# Nanobody variants against cytochrome c-552

The surface covered by this nanobody on cytochrome c-552 from Thermus thermophilus consisted mostly of loops, with a few helical residues. It combined nonpolar side chains with glutamines, serines and backbone groups available for hydrogen bonding.

Target sequence: QADGAKIYAQCAGCHQQNGQGIPGAFPPLAGHVAEILAKEGGREYLILVLLYGLQGQIEVKGMKYNGVMSSFAQLKDEEIAAVLNHIATAWGDAKKVKGFKPFTAEEVKKLRAKKLTPQQVLAERKKLGLK

Starting nanobody sequence: QWQLVESGGGLVQAGGSLRLSCTASGRTFSIAGMGWYRQTAGNEREWVAYIKSDGRPTYADSVKGRFTISRDNAKNTVYLQMNSLKPEDTAVYYCAAFVRLTDDGDPNNWYQSWGQGTPVTVSS

A model of the two together, with the target as the first chain:
Amino acid sequence: QADGAKIYAQCAGCHQQNGQGIPGAFPPLAGHVAEILAKEGGREYLILVLLYGLQGQIEVKGMKYNGVMSSFAQLKDEEIAAVLNHIATAWGDAKKVKGFKPFTAEEVKKLRAKKLTPQQVLAERKKLGLK
Amino acid sequence: QWQLVESGGGLVQAGGSLRLSCTASGRTFSIAGMGWYRQTAGNEREWVAYIKSDGRPTYADSVKGRFTISRDNAKNTVYLQMNSLKPEDTAVYYCAAFVRLTDDGDPNNWYQSWGQGTPVTVSS
């Protein structure tokens, strides 16, 4: 079984163990994941970010971030699902989303065929109505 | 290879000051974001301060007003000036560098590097 909390250790330098990020440098995940999951297509977007990265300007909790998040496509499908489940649950985000169901390796597998660029992942974010 | 070496740690009385340095070698320092983190035994590493490549600093709430991060790109060095130190600031302090490297045309390479740490003890 993949251990999402252990995998998250590679994210914690940027996003911190508490998911708060570094203001102006690395966006928070805590609280923002709930905002994403509330959108139709939000689950898929989160998977795409891990598979393909994210590049460009976004706004999270009123603060702009203009940088790059690396692709983690080298992680197995079950590992990506596990770390997303950690991210969704560790700071209370999943409790804010009605009907939250854990991410699955099958969801990741389906999206791995899309082969998006990090700029195309930004476009997916914008389709959700997020800044 | 990107190498980071911290120095300046030591023993200091509560209320005192200490200046940490972190010197980078290997890769272009001027494009890296630099951060200071700290860790006590048995606990997870905690972010303390970050400075963007353009010099803009950000601080954890626990150190705002007491710590100042700065950088000297000519010396490939980032500093952490720690004033009004408290016993709870006792930790091993680590320097980290965060940079996007364009390597073989791969735009997705994001690189982080960490120093080995410098211990700071603040006695009451």

Residues are numbered sequentially along each chain, without an antibody numbering scheme. All structures and rankings were computed, and none rests on a binding measurement.

In the starting model, binder framework residues Tyr37 and Trp114 met target Gly13, Glu44 met target Gln17, and Trp47 lay against target Gln16, Ile22 and Pro23. CDR2 covered the target loop from Ile22 to Phe26, while CDR3 extended from target Gly13, Cys14 and Phe26 to Val68, Ser70, Ser71 and Pro118. All mutations below were in the binder.

## 1. K52L+R100K+P107E

Lys52 in CDR2 touched target Ala25 and hydrogen-bonded to the backbone of target Gly24. In CDR3, Arg100 rested on target Val68, which Pro107 only grazed. The design ranked slightly worse than the start and was set aside. Leu52 kept the alanine contact without the hydrogen bond, Lys100 still met the valine, and Glu107 bonded to target Gln119. Binder Asn108 also gained contacts, so a wider set of interactions did not ensure a better rank.

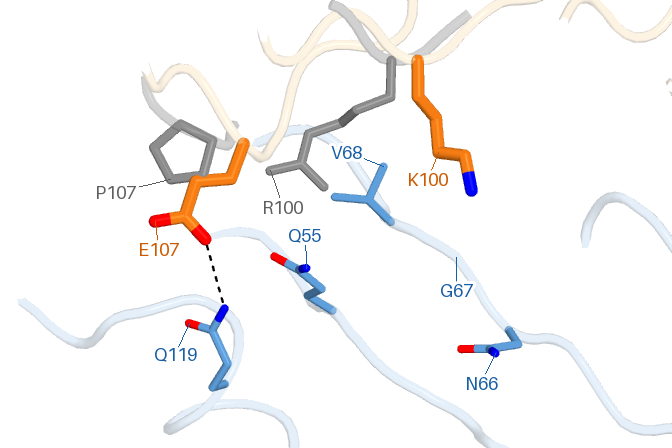
R100K+P107E near target Val68 and Gln119, with old side chains in gray, new ones in orange and target residues in blue. Each close-up shows one of several predicted models, with close polar atoms joined by dashes; the text goes by what most predictions agree on, which may be fewer bonds.

## 2. A32L+K52L+L101D

Ala32 in CDR1 and Leu101 in CDR3 had no persistent target contacts, whereas Lys52 engaged target Gly24 and Ala25. This combination slightly outperformed the start in silico and became the best design so far. Leu52 retained only the alanine contact, and Leu32 and Asp101 made no lasting ones. Elsewhere, binder Gln112 engaged target Gly13 and Cys14, while binder Thr58, Phe98 and Arg100 lost some packing. The small gain could not be assigned to any one mutation.

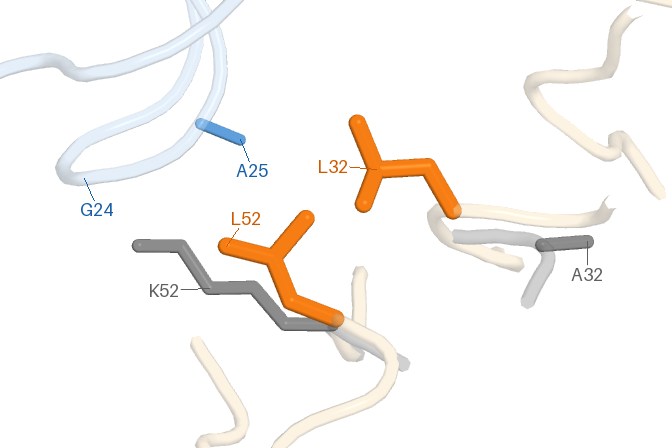
K52L+A32L, shown with target Gly24 and Ala25.

## 3. Y50M+L52V+F98L

Tyr50 in CDR2 lay across target Ile22, Ala25 and Phe26, Leu52 touched target Ala25, and Phe98 in CDR3 met target Phe26. The variant ranked far worse than design 2, and no reliable binding geometry was predicted. Removing both aromatic rings beside the target phenylalanine may have left too little complementary surface, although the mutations were not separated.

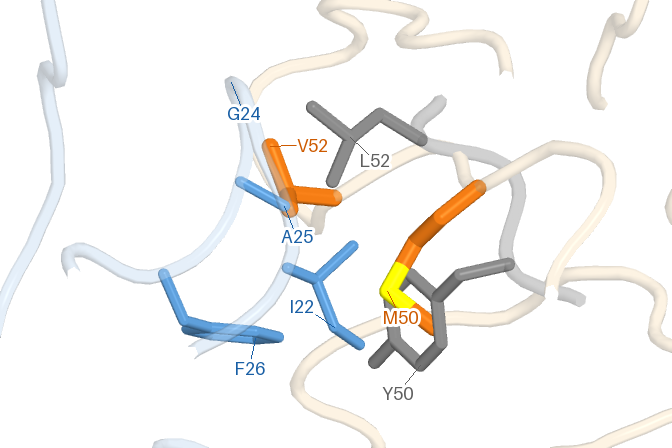
Y50M+L52V beside target Ile22, Gly24, Ala25 and Phe26.

## 4. Q112K

Gln112 in CDR3 hydrogen-bonded to the backbone of target Gly13 and touched target Cys14. With lysine here, the design underperformed design 2 by a wide margin in silico and could not be placed on the target with confidence. A plausible cause was the cost of partly burying a positive charge against uncharged residues.

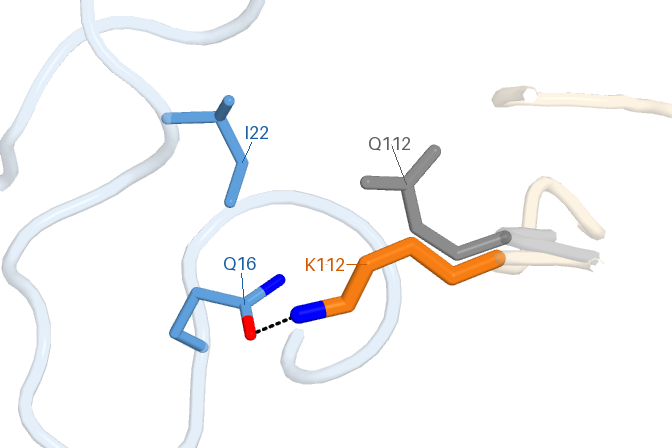
Q112K with target Gln16 and Ile22, the earlier binder superimposed.

## 5. F98I

The ring of binder Phe98 rested against target Phe26. Isoleucine alone was enough to make the design rank far worse than design 2. The modelled placement became uncertain, suggesting that hydrophobicity was insufficient here: a shorter, β-branched side chain probably could not reproduce the reach and flat face of phenylalanine.

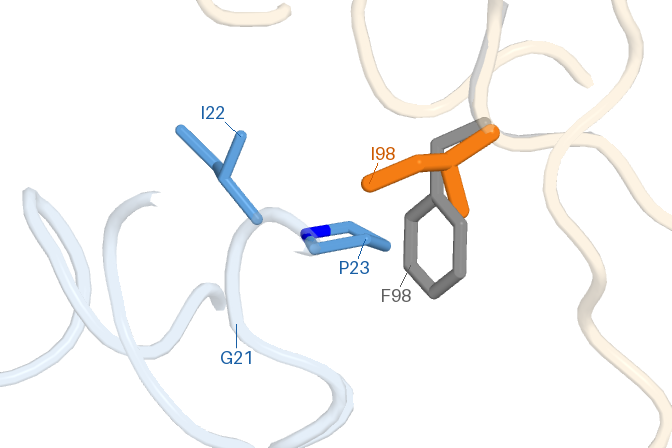
F98I with target Gly21, Ile22 and Pro23, the earlier binder superimposed.

## 6. Q112M

This mutation replaced the binder glutamine that bonded to target Gly13 and lay beside target Cys14. The result ranked better than design 2 and was carried forward. Met112 gave up the hydrogen bond and reached target Phe26. Its flexible, uncharged thioether probably suited this nonpolar patch better than either the glutamine amide or the lysine charge.

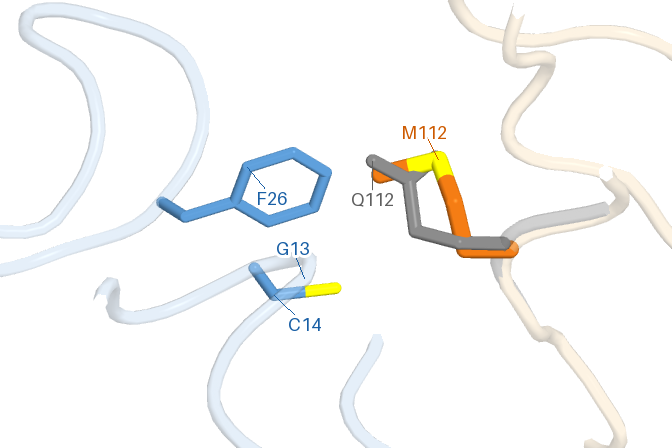
Q112M beside target Gly13, Cys14 and Phe26.

## 7. L52F+F98R+N108W

In design 6, Leu52 touched target Ala25, and Phe98 met target Cys14 and Phe26. Asn108 in CDR3 contacted target Pro118 and bonded through its backbone to target Ser70. The new design ranked far worse. Phe52 nevertheless added target Gly24, Arg98 bonded to the backbone of target Val68, and Trp108 spread onto target Gln55, Val68 and Gln119. Placing a charge in the nonpolar site at binder position 98 may have outweighed these additions.

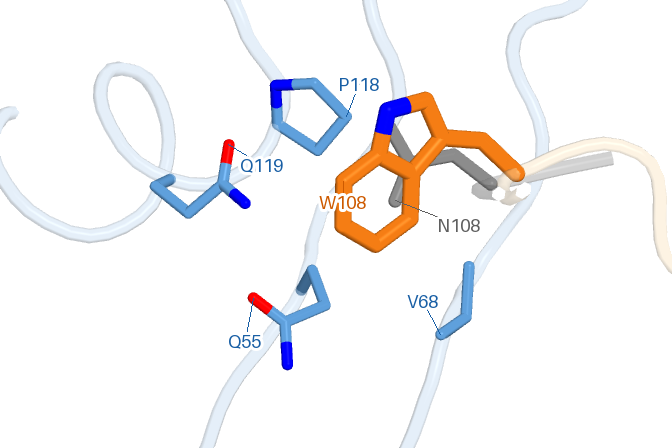
N108W among target Gln55, Val68, Pro118 and Gln119.

## 8. L32Y+F98R+Y111T

Of the replaced residues, only Phe98 consistently touched the target, at Cys14 and Phe26. This variant underperformed design 6 in silico. The nanobody adopted another orientation, with Arg98 bonding to the backbone of target Gln20 and Gly21, while Tyr32 and Thr111 found no stable partners. Arginine's preference for polar surroundings may have contributed to the move.

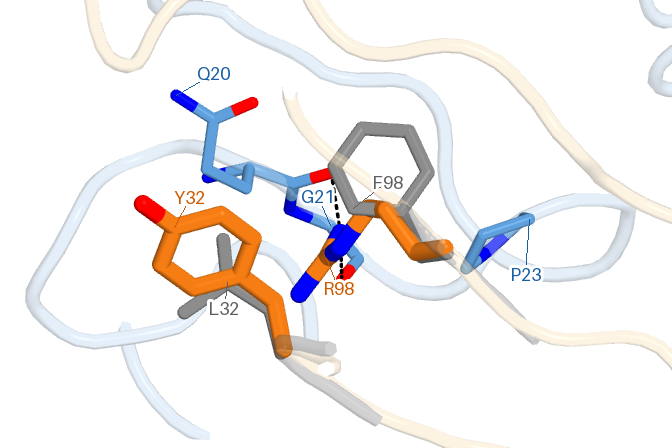
F98R+L32Y with target Gln20, Gly21 and Pro23, the earlier binder superimposed.

## 9. S30R+F98R+G105D

Ser30 in CDR1 and Gly105 in CDR3 lacked regular target contacts, while Phe98 sat against target Cys14 and Phe26. The ranking was worse than that of design 6. Arg98 stayed beside target Phe26 and bonded to the backbone of target Val68, but lost the cysteine contact; Arg30 and Asp105 remained unengaged. As in design 7, the added hydrogen bond apparently did not compensate for the missing ring.

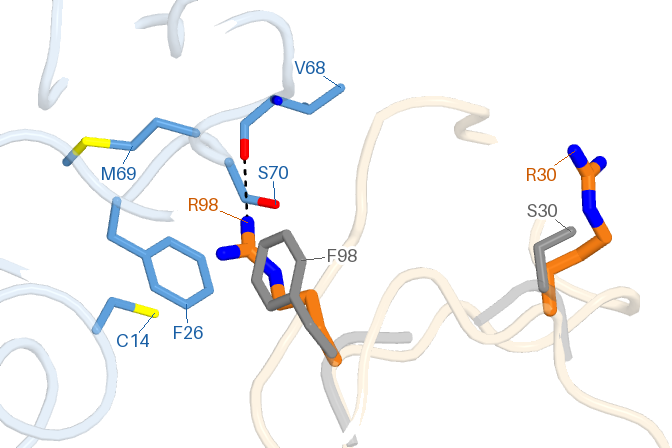
F98R+S30R, shown with target Cys14, Phe26 and Val68.

## 10. R56S+F98L+M112L

Phe98 and Met112 both touched target Phe26, with Phe98 also reaching target Cys14; Arg56 in CDR2 had no lasting partner. The design ranked worse than design 6. Leu98 kept only the phenylalanine contact, Leu112 shifted to target Gly13 and Cys14, and binder Trp110 lost its backbone bond to target Ser70. The leucines may have enclosed the target ring less completely.

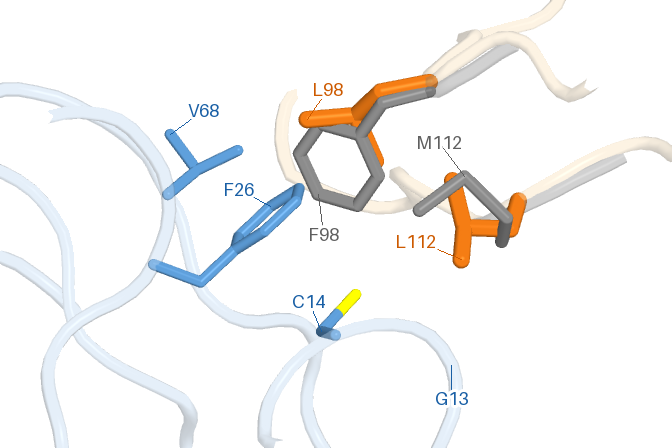
M112L+F98L beside target Gly13, Cys14, Phe26 and Val68.

## 11. T58V+N108L+W110Y

Thr58 in CDR2 skimmed target Ile22 and Pro23. Binder Asn108 and Trp110 touched target Pro118 and Val68, respectively, and both bonded through their backbones to target Ser70. The variant ranked about level with design 6, which remained the best design so far. The replacements preserved all these contacts, consistent with backbone hydrogen bonds tolerating some side-chain variation.

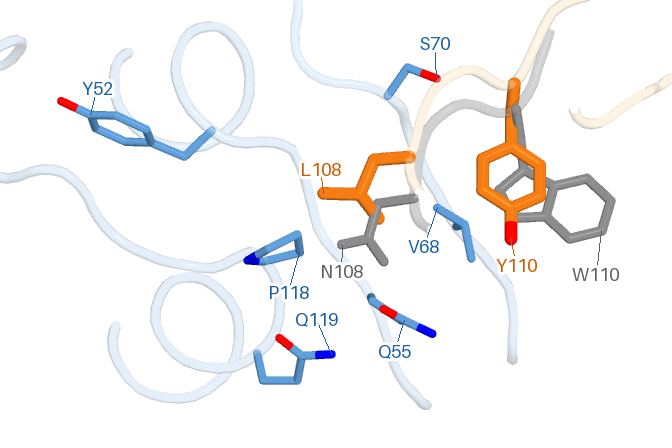
N108L+W110Y near target Val68, Ser70 and Pro118.

## 12. Y50L+N108I+N109Q

Tyr50 covered target Ile22, Ala25 and Phe26, Asn108 engaged target Ser70 and Pro118, and Asn109 lightly brushed the same serine. In silico, this design greatly underperformed design 6. Leu50 reached only target Phe26, which binder Met112 no longer touched, although Ile108 and Gln109 bonded to the backbone of target Ser71. Loss of the broad ring at binder position 50 was a likely contributor, in agreement with design 3.

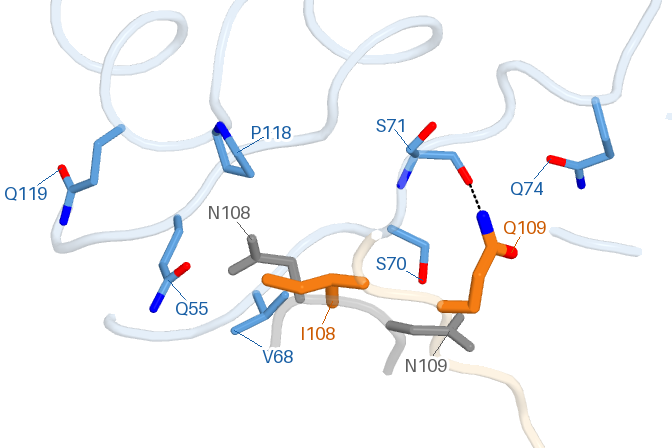
N108I+N109Q near target Val68, Ser70, Ser71 and Pro118.

## 13. F98Y+N109D+Y111T

Within CDR3, Phe98 contacted target Cys14 and Phe26, Asn109 grazed target Ser70, and Tyr111 had no consistent contact. The combination ranked far worse than design 6. The binder settled differently, with Tyr98 against target Gln20 and Pro23 and neither Asp109 nor Thr111 engaged. The added hydroxyl may have fitted poorly in the original nonpolar site, but its effect was not isolated.

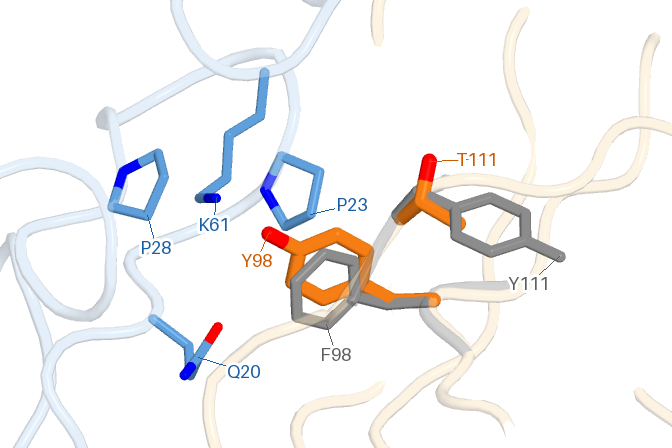
F98Y+Y111T with target Gln20, Pro23, Pro28 and Lys61, the earlier binder superimposed.

## 14. F98Y+N109D+M112L

Here the same mutations of Phe98 and Asn109 accompanied replacement of Met112, another partner of target Phe26. The design ranked worse than design 6. Its orientation also changed, bringing Tyr98 and Leu112 to target Pro23, with Leu112 also meeting target Met63. The shared F98Y+N109D pair may have disfavored the original arrangement in both designs.

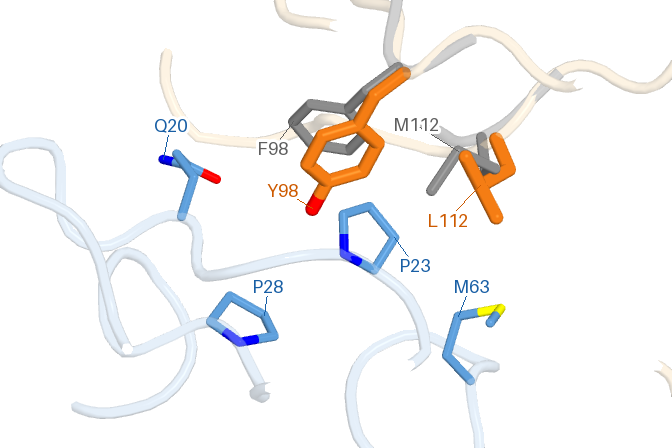
F98Y+M112L with target Gln20, Pro23, Pro28 and Met63, the earlier binder superimposed.

## 15. Y50W+T58V+N109H

Tyr50 spanned target Ile22, Ala25 and Phe26. Thr58 made only marginal contact with target Ile22 and Pro23, as did Asn109 with target Ser70. This variant outperformed design 6 in silico and became the best design so far. Trp50 lay against target Ala25 and Phe26, Val58 settled onto target Pro23, and His109 stayed peripheral. Binder Leu32 now reached target Val68, and binder Asn108 formed a backbone-to-backbone bond with target Ser71. The larger ring and nonpolar valine plausibly fitted the target loop better, though T58V had also appeared in design 11 without a net gain.

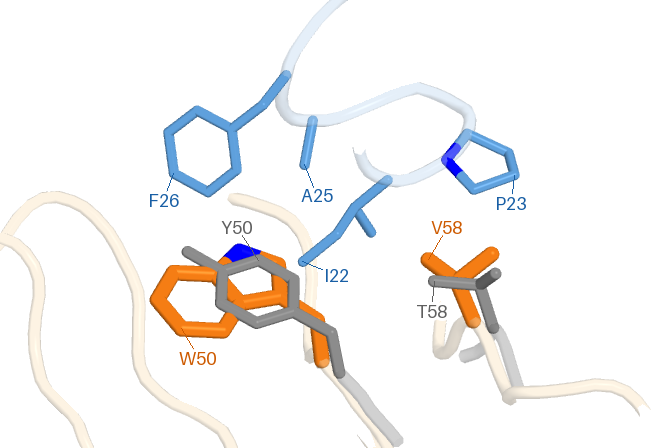
Y50W+T58V beside target Ile22, Pro23, Ala25 and Phe26.

## 16. W50V+L52F+M112W

In design 15, Trp50 and Leu52 together covered target Gly24 through Phe26, and Met112 touched target Gly13, Cys14 and Phe26. Replacing them gave a far worse rank. Val50 scarcely reached target Ile22, Phe52 moved to target Phe26, and Trp112 kept the methionine's partners while bonding to the backbone of target Gly13. Binder Asn108 lost its bond to target Ser70. Extra bulk nearby apparently could not replace an aromatic ring at position 50.

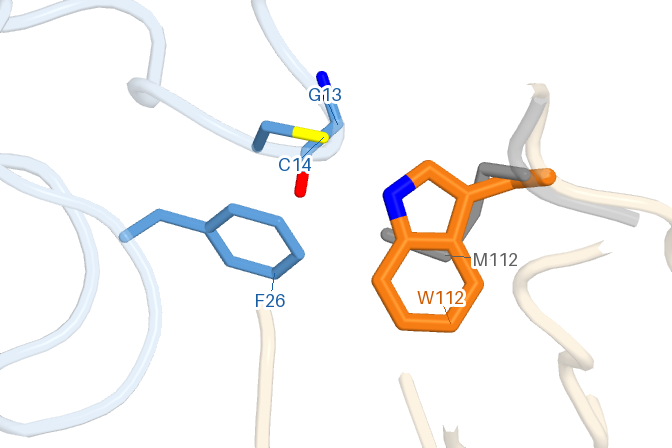
M112W beside target Gly13, Cys14 and Phe26.

## 17. L32F

Leu32 in CDR1 leaned on target Val68. Phenylalanine left the ranking essentially unchanged, and design 15 was retained. Phe32 contacted target Phe26, Gly67 and Val68, while binder Met112 lost touch with target Phe26. The mutation may therefore have redistributed packing without improving it.

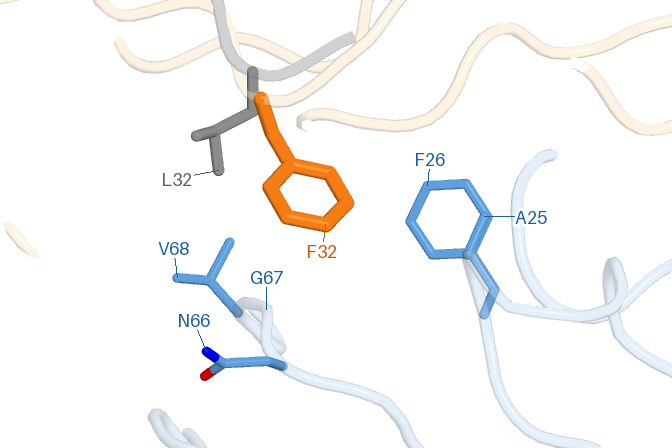
L32F near target Phe26, Gly67 and Val68.

## 18. L32F+L52N+W110Q

Leu32 and Trp110 both touched target Val68, the Trp110 backbone bonded to target Ser70, and Leu52 covered target Gly24 and Ala25. The design ranked far worse than design 15. Asn52 bonded to the backbone of target Gly24 and Gln110 added a bond to target Ser70, but Phe32 had no stable contact and binder Asn108 lost its bond to target Ser71. Because L32F alone was neutral, the polar replacements were the likelier cause, perhaps through lost nonpolar surface.

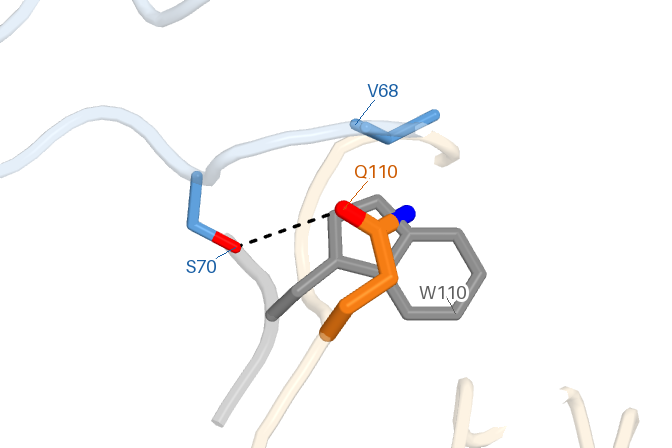
W110Q beside target Val68 and Ser70.

## The final design and the target's preferences

Design 15 was the best overall. It carried A32L+Y50W+K52L+T58V+L101D+N109H+Q112M, ranked far better than the start, and had a confidently predicted interface.

Final nanobody sequence: QWQLVESGGGLVQAGGSLRLSCTASGRTFSILGMGWYRQTAGNEREWVAWILSDGRPVYADSVKGRFTISRDNAKNTVYLQMNSLKPEDTAVYYCAAFVRDTDDGDPNHWYMSWGQGTPVTVSS

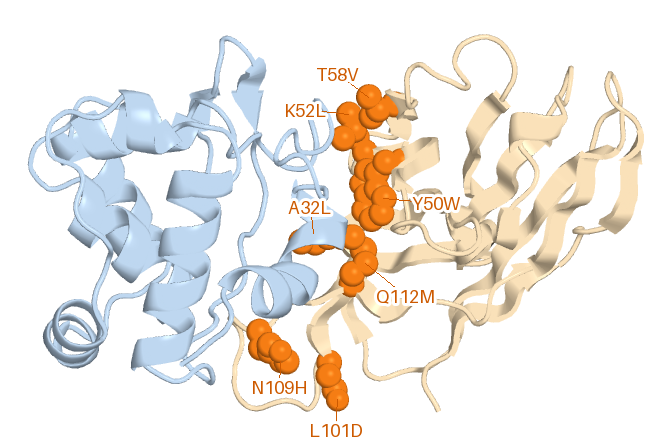
The final complex, with the target in pale blue, the binder in pale orange and side chains that differ from the start as orange spheres.

The predictions favored a nonpolar cluster around target Phe26, formed by binder Phe98, Met112 and an aromatic residue at position 50, tryptophan in the best design. Single mutations supported phenylalanine over isoleucine at 98 and methionine over glutamine or lysine at 112; the evidence at 50 came only from combinations.

Around this cluster, binder Leu52 and Val58 covered target Pro23 through Ala25, while the unvaried framework residues Tyr37, Glu44, Trp47 and Trp114 remained in contact. The binder backbone at 108 and 110 bonded to target Ser70, and leucine and tyrosine, respectively, were tolerated there together. Binder position 32 accepted leucine or phenylalanine beside target Val68.

The predictions disfavored every design that replaced binder Phe98 or removed the ring at 50, as well as lysine at 112 and the paired polar replacements at 52 and 110. Overall, they favored preserving well-fitted nonpolar side chains and backbone hydrogen bonds over exchanging them for additional side-chain hydrogen bonds.